Side-chain changes in a minibinder against an HTH tetR-type protein

A phenylalanine stands at the end of one target helix, and both helices of the starting binder gather around its ring. It belongs to an HTH tetR-type domain-containing protein, whose binding site here is a largely hydrophobic surface bordered by polar and charged residues. Structures and changes in binding alike are computed with a predictive model, and none has been measured at the bench.

Target sequence: MKINEEPTTAATREIKTGRRRGSGSSRQTVLDAARARFASDGFAATTMRRVAADAGVDVSMVMQFFRSKDELFAAVMNIPDSALEKLSAVFDGADEQLGERVVRAFFQAWEGAPEESEPLMAMLRNAMVNEQARQHLRDYIESRLSAGGSESLGPDARLRAGLALSMLVGLVTGRQIIGVPVLATANQETLVAMVAPAIQHILLPANQGAIATD

Starting binder, 63 residues: GPTPSERRRAAADALVEAFKAKQDDLVRRVLDGDGDETPDELFEKMMVLPFIYFYYFLLIVAQ

Folding the sequences together gives this model.
Amino acid sequence: MKINEEPTTAATREIKTGRRRGSGSSRQTVLDAARARFASDGFAATTMRRVAADAGVDVSMVMQFFRSKDELFAAVMNIPDSALEKLSAVFDGADEQLGERVVRAFFQAWEGAPEESEPLMAMLRNAMVNEQARQHLRDYIESRLSAGGSESLGPDARLRAGLALSMLVGLVTGRQIIGVPVLATANQETLVAMVAPAIQHILLPANQGAIATD
Amino acid sequence: GPTPSERRRAAADALVEAFKAKQDDLVRRVLDGDGDETPDELFEKMMVLPFIYFYYFLLIVAQ
Repeated sequence: MKINEEPTTAATREIKTGRRRGSGSSRQTVLDAARARFASDGFAATTMRRVAADAGVDVSMVMQFFRSKDELFAAVMNIPDSALEKLSAVFDGADEQLGERVVRAFFQAWEGAPEESEPLMAMLRNAMVNEQARQHLRDYIESRLSAGGSESLGPDARLRAGLALSMLVGLVTGRQIIGVPVLATANQETLVAMVAPAIQHILLPANQGAIATD
Repeated sequence: GPTPSERRRAAADALVEAFKAKQDDLVRRVLDGDGDETPDELFEKMMVLPFIYFYYFLLIVAQ
């Protein structure tokens, strides 16, 4: 029997609350609570019951999403494949628009869907107050994540990547953490238009003047 | 030979695999308790990993 695509929901008796319709929203609430609890109490002291209390849900609901503390921990720290796919799309298109695509991808990652943006914001807030987090950031930036020698990099590629990242992080800091009104309320398309040429120049300086004059 | 866009995409794919492998290794080390680092030290490394991914992603662009 085919599932009837017609919504015969007249017979469906659901308690209609806007927040409850997004079960992913409940899952995300649990993930956010778990991330905060792991950060404050550590892995060993965090329990599923405490996470449920912080999230405002029954522990049975947490167990519906995550069967163990191990599974919850893995989910808290995992970057979703959808976020990685969005970043890969930055490379689709002409180099003259690469800076714009980078800025758009940045906004999607840091200010988009909570399941992608909340981990990044939590990391940023943690780095502001936690010297060990800052030490790890410095160590990774000064080392290599992938194999191979960095001698194949251009002479200032690391500096240009760091400058671009600093500018973009500064933007989200002003908008989301400090909440400077002129920045926080600015239209996103206006910010993209103003910031993208600077990011383009920093990342791909040979292409800065590449507005075609045909 | 591959275009610059094709080279960047290949580098991005390799970065994704390296990031996933690093993430999996850190999670495993927390859960198995292996090595000299405590679970909380490993957690702090996990916390910064997405930011590091973004830095190297921008590095691919800047190359």

1. What happens when L58V shortens a leucine late in the binder's second helix? Predicted affinity decreases. L58 rests against the target's A161, A164 and L165, whereas valine keeps A161 and meets L203 but no longer reaches A164 or L165. Small target side chains leave room that the binder can fill, and leucine's extra length probably fills it better. The starting sequence remains the working design.

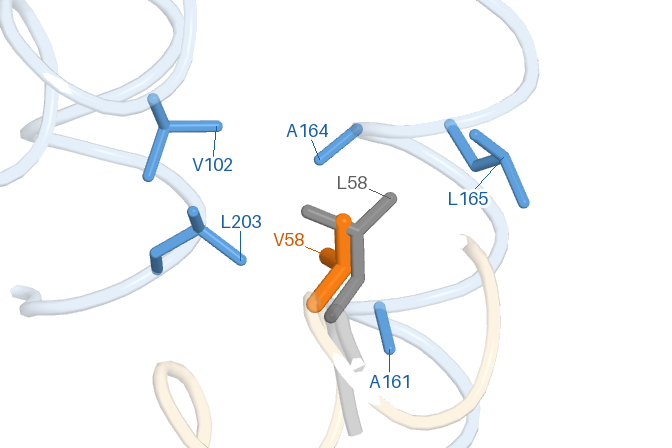
L58V among target V102, A161, A164, L165 and L203, with the old side chain in gray, the new one in orange and target residues in blue. Here and below, any dashes link polar atoms that lie close in one sampled model; some don't hold up in repeat predictions, and the text doesn't count them.

2. How does the binder fare with M47I, midway along the second helix? The modelled interface improves. Methionine lies against target A122 and N126, while isoleucine keeps N126 and exchanges A122 for M123, N130 and A133. Nearby, binder P50 and F51 gain contact with target M123 and L124, respectively, although binder E44 loses its hydrogen bonds to target N126 and N130. A compact, branched side chain may seat this stretch well enough to outweigh those losses. M47I enters the working design.

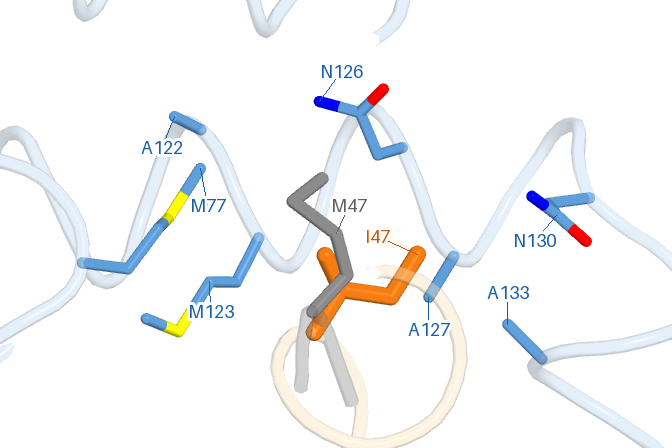
M47I with target A122, M123, N126, A127, N130 and A133.

3. Does V27A, in the first helix, make a difference? The score is essentially level. Valine only grazes target A74, and alanine does the same, so the deleted methyl groups seem to contribute little to this interface. The working design keeps V27.

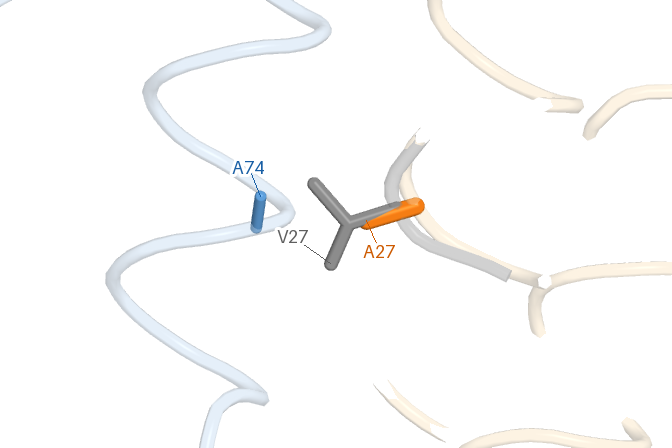
V27A beside target A74.

4. What if V48N puts an amide into the second helix? The calculation disfavors it. Valine sits against target A133 and L137; asparagine still touches L137 and forms a hydrogen bond to the backbone of A133. Its binder neighbor I47, however, loses contact with target N130 and A133, and binder P50 loses target M123. Burying an amide means stripping water from it, and the new bond probably cannot repay both that cost and the disturbed packing. V48 stays.

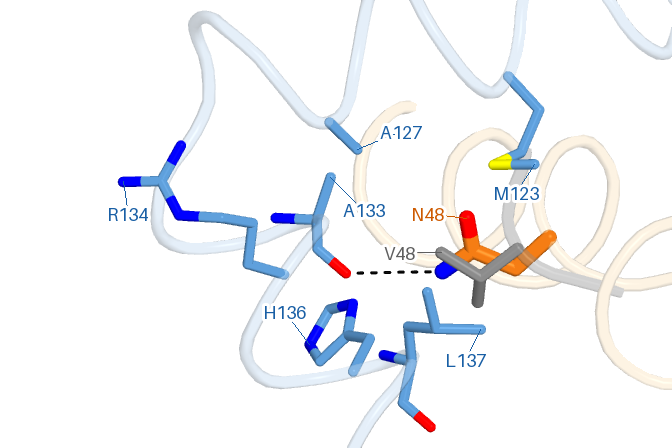
V48N with target M123, A127, A133, H136 and L137.

5. And the same substitution in the first helix, V30N? Predicted affinity hardly moves. Both valine and asparagine lean on target F73. Farther away, binder Y56 gains a hydrogen bond to the backbone of target Y140 and loses contact with target R144. Position 30 seems more tolerant of polarity than position 48, so a substitution has to be judged in its surroundings. The mutation is not carried forward.

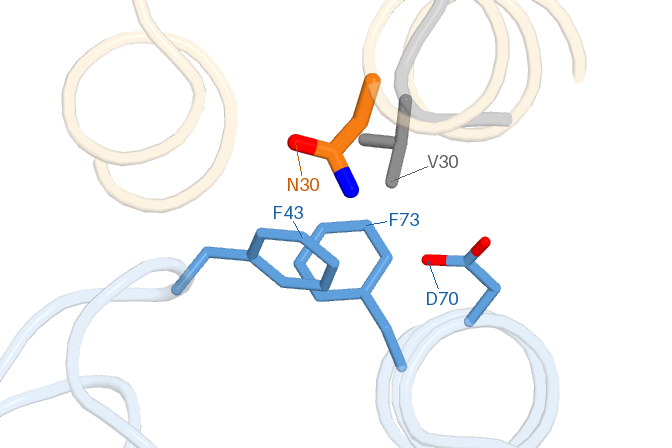
V30N near target F43, D70 and F73.

6. What comes of changing two adjacent first-helix arginines together, with R8V and R9K? This mutant is inferior by the score. Binder R8 forms a salt bridge with target D95, and binder R9 forms one with target D92. The replacements both still touch target F91, the phenylalanine we began with, but neither bridge survives, even though lysine stays against D92. Binder S5 also loses its hydrogen bond to the F91 backbone, and binder I60 loses contact with that residue. Weaker charge pairing is a plausible cause, but this mutant cannot separate the two mutations. Both arginines stay.

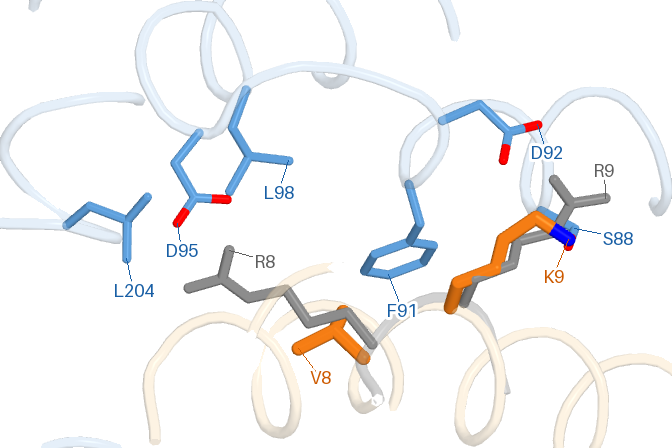
R8V and R9K with target S88, F91, D92 and D95.

7. Where do two new glutamates leave us, K22E in the first helix and D40E in the second? The score stays about where it was. Binder K22 merely brushes target Y140, whereas E22 makes a hydrogen bond to it. Conversely, binder D40 bonds to the backbone of target A44, whereas the longer E40 only skims target F43. The gain and loss may cancel, or neither may matter much. Neither mutation is kept.

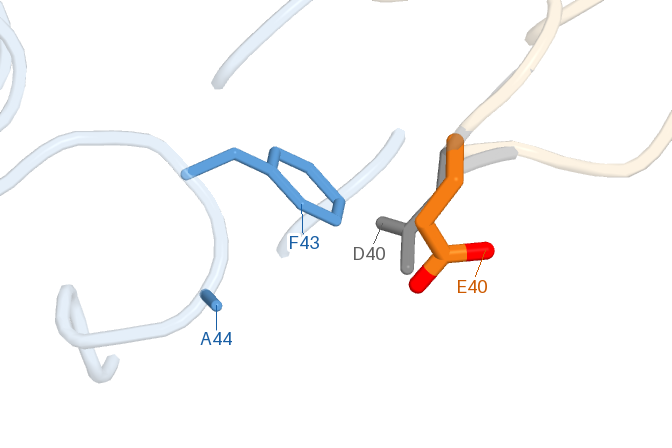
D40E beside target F43 and A44.

8. How does the interface respond to P39Y, an aromatic ring near the start of the second helix? The calculation has no clear preference. Tyrosine preserves proline's contact with target F43 and adds a hydrogen bond to target D70. Water competes for such bonds at the margin of an interface, which may explain why this one brings no evident benefit. P39 remains.

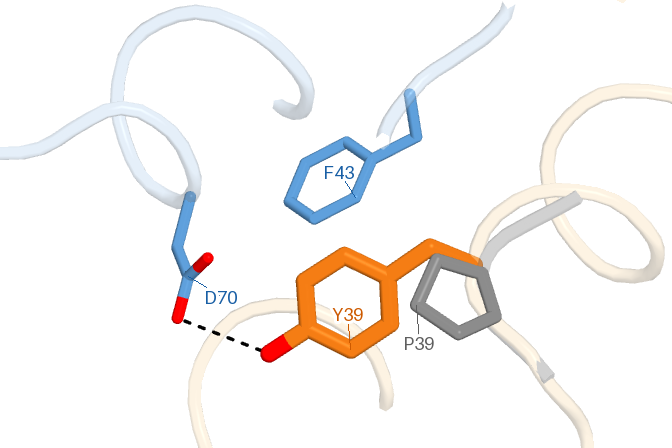
P39Y with target F43 and D70.

9. What does R9M do on its own, removing a positive charge from the first helix? Predicted affinity is about the same. Arginine touches target S88 and F91 and pairs with target D92, while methionine retains only F91. The bridge to D92 therefore looks dispensable. That suggests the earlier double mutant suffered from losing binder R8, or from the combination, though R8V is not tested alone. The working design retains R9.

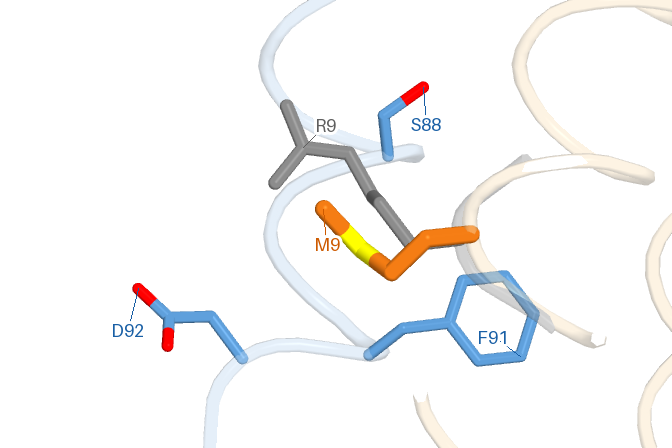
R9M with target S88, F91 and D92.

10. Does the length of an acidic side chain matter in the first-helix mutant D13E? The modelled interface is neither better nor worse. Aspartate makes a hydrogen bond to target S88, while glutamate, one carbon longer, makes only glancing contact with it. This polar link also appears to carry little weight. D13 is left in place.

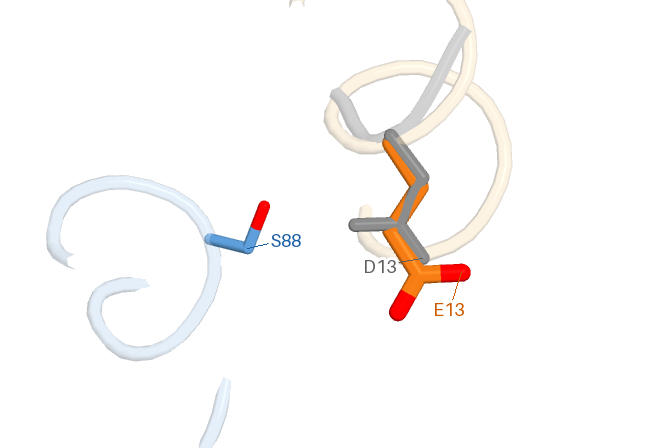
D13E beside target S88.

11. What follows from pairing L31H in the first helix with V61A near the end of the second? Predicted affinity increases. At position 31, leucine's contact with target D70 gives way to histidine's with target E71. At position 61, alanine keeps valine's contacts with target F91 and L203 but drops L98. Elsewhere, binder I47 gains target F73 and A127, binder R9 gains a salt bridge to target E85, and binder Q23 loses its hydrogen bond to target N78. A polar ring may suit the acidic patch, or a smaller side chain may let the helix settle, but the credit cannot be divided. Both mutations join the working design.

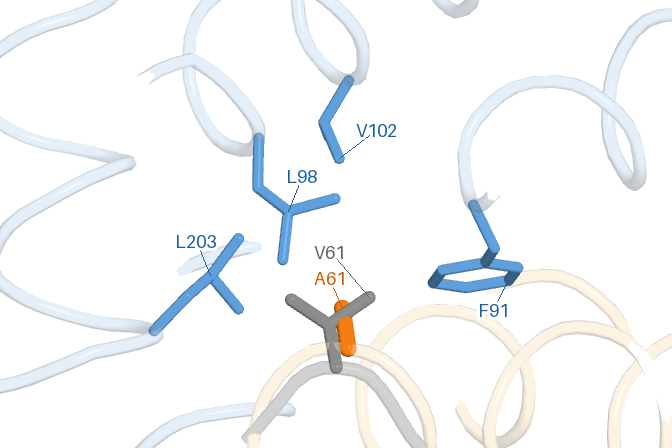
V61A among target F91, L98, V102 and L203.

12. How does histidine serve back in the first helix, as R9H? It roughly ties with arginine by the score. The salt bridges to target E85 and D92 disappear, leaving a hydrogen bond to D92 and continued contact with target S88. Meanwhile binder K20 pairs with target E85, and binder D13 bonds to S88. These polar partners seem able to rearrange at little cost, consistent with the tolerance of methionine here. R9 is retained.

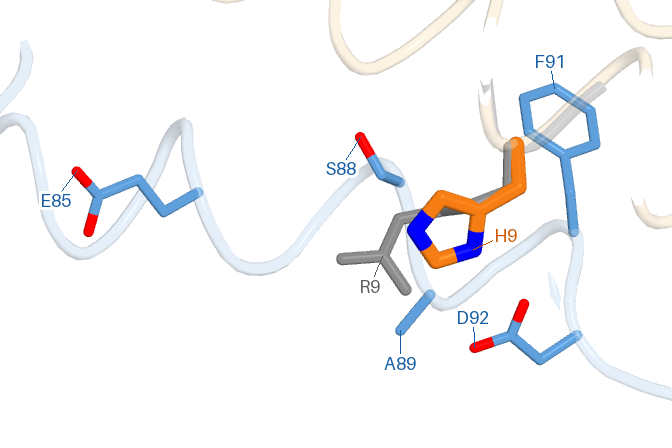
R9H with target E85, S88, F91 and D92.

13. What is the effect of added bulk in the middle of the first helix, with V16Y? Predicted affinity holds steady. Tyrosine rests on target L84, as valine does, and also reaches target D81 with a hydrogen bond. There is evidently room for a ring, but as with P39Y the additional bond earns no clear advantage. The working design keeps V16.

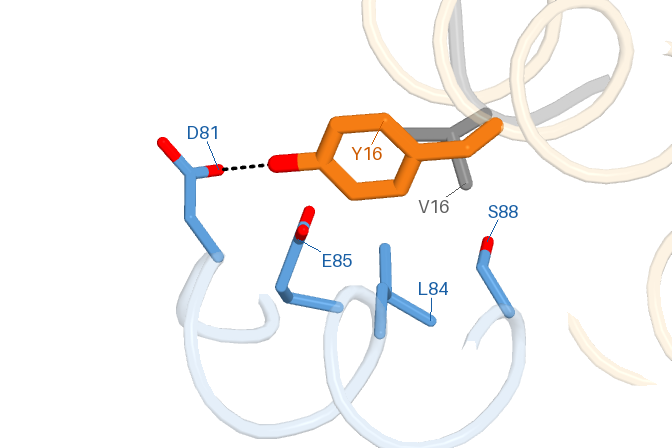
V16Y with target D81, L84, E85 and S88.

14. What about a positive charge early in the second helix, through P39R? The calculation is indifferent. In the current working design proline scarcely reaches target D70, whereas arginine lies against it and forms a salt bridge. At the same time, binder R9 loses its bridge to target E85, and binder I47 loses target F73 and A127. These losses may offset the new pairing, or a peripheral bridge may simply be worth little. The mutation is set aside.

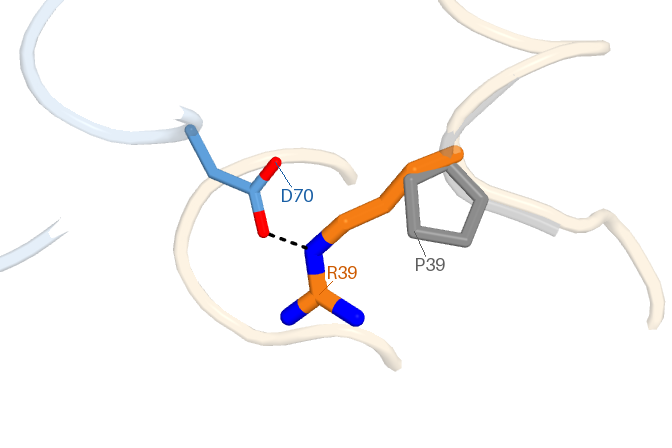
P39R beside target D70.

15. How does P50V turn out, replacing a proline in the middle of the second helix? It is favored by the calculation. Proline touches target I79, L120 and M123, and valine touches only I79 and M123, so its own contacts do not explain the result. The backbone may: proline lacks the amide hydrogen used in helical hydrogen bonding, and valine restores it while remaining hydrophobic. In the first helix, binder Q23 also recovers its bond to target N78, and binder V30 its contact with target F73. P50V is carried forward.

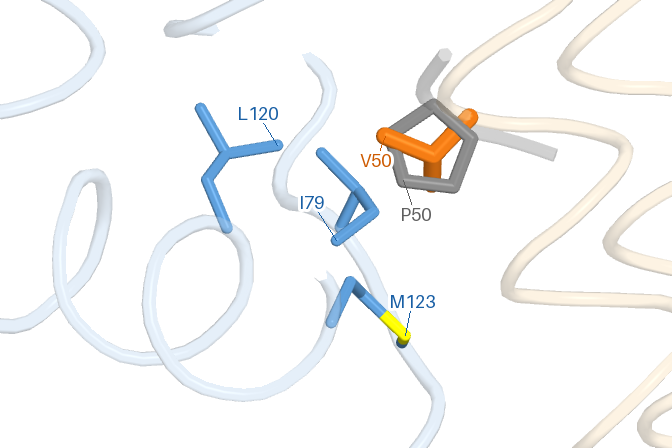
P50V with target I79, L120 and M123.

16. What happens one helical turn farther along, when Y53L trades a ring for an aliphatic side chain? Predicted affinity is little changed. Tyrosine spans target L84 and L87, while leucine touches only L87, and binder F57 picks up target V102. A smaller hydrophobic residue appears sufficient here, without being an advance. Y53 stays.

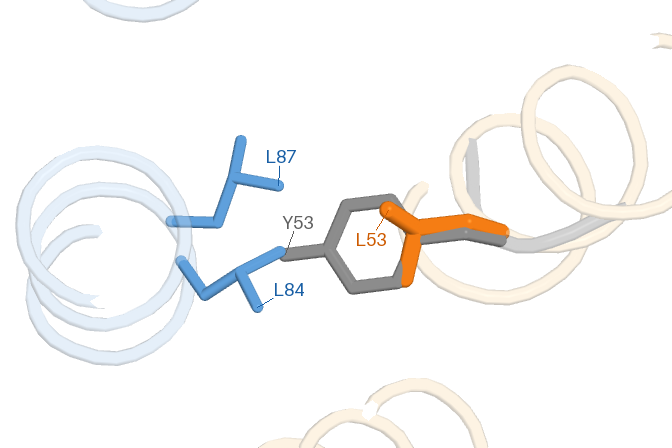
Y53L with target L84 and L87.

The best design in the series is mutant 15, which carries L31H, M47I, P50V and V61A. It is far superior to the starting binder by the score, and its interface is predicted with confidence.

Final binder: GPTPSERRRAAADALVEAFKAKQDDLVRRVHDGDGDETPDELFEKMIVLVFIYFYYFLLIAAQ

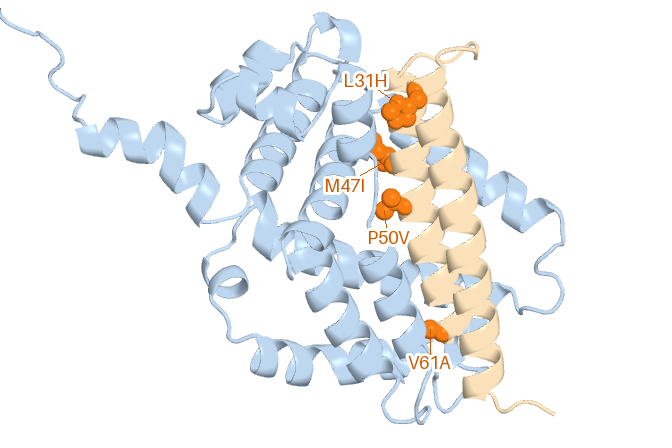
The whole final complex, with the target in pale blue, the binder in pale orange and the side chains changed by L31H, M47I, P50V and V61A as orange spheres.

So what does this target want from a binder? The predictions favor a hydrophobic second helix that carries most of the interface. They prefer isoleucine to methionine at binder position 47, against target M123, N126 and A133, and valine to asparagine at 48, against target L137. They also prefer valine to proline at 50, and leucine to valine at 58, where the side chain reaches target A164 and L165. The binder's aromatic F51, F54, Y55 and F57 line the same interface, although no mutant tests them. Alanine at 61 and histidine at 31 are favored as a pair.

The first helix covers target F91 and supplies polar partners for the acidic border. Here the predictions support keeping binder R8 opposite target D95, with the caution that the evidence is a double mutant. Binder positions 9, 13, 16, 27, 30, 39 and 53 tolerate the single substitutions tried, and extra hydrogen bonds or salt bridges at the margins bring no clear computed gain. The things to avoid, by these predictions, are a polar amide at 48, a shortened side chain at 58, a proline in the middle of the second helix, and the joint loss of the salt bridges beside target F91.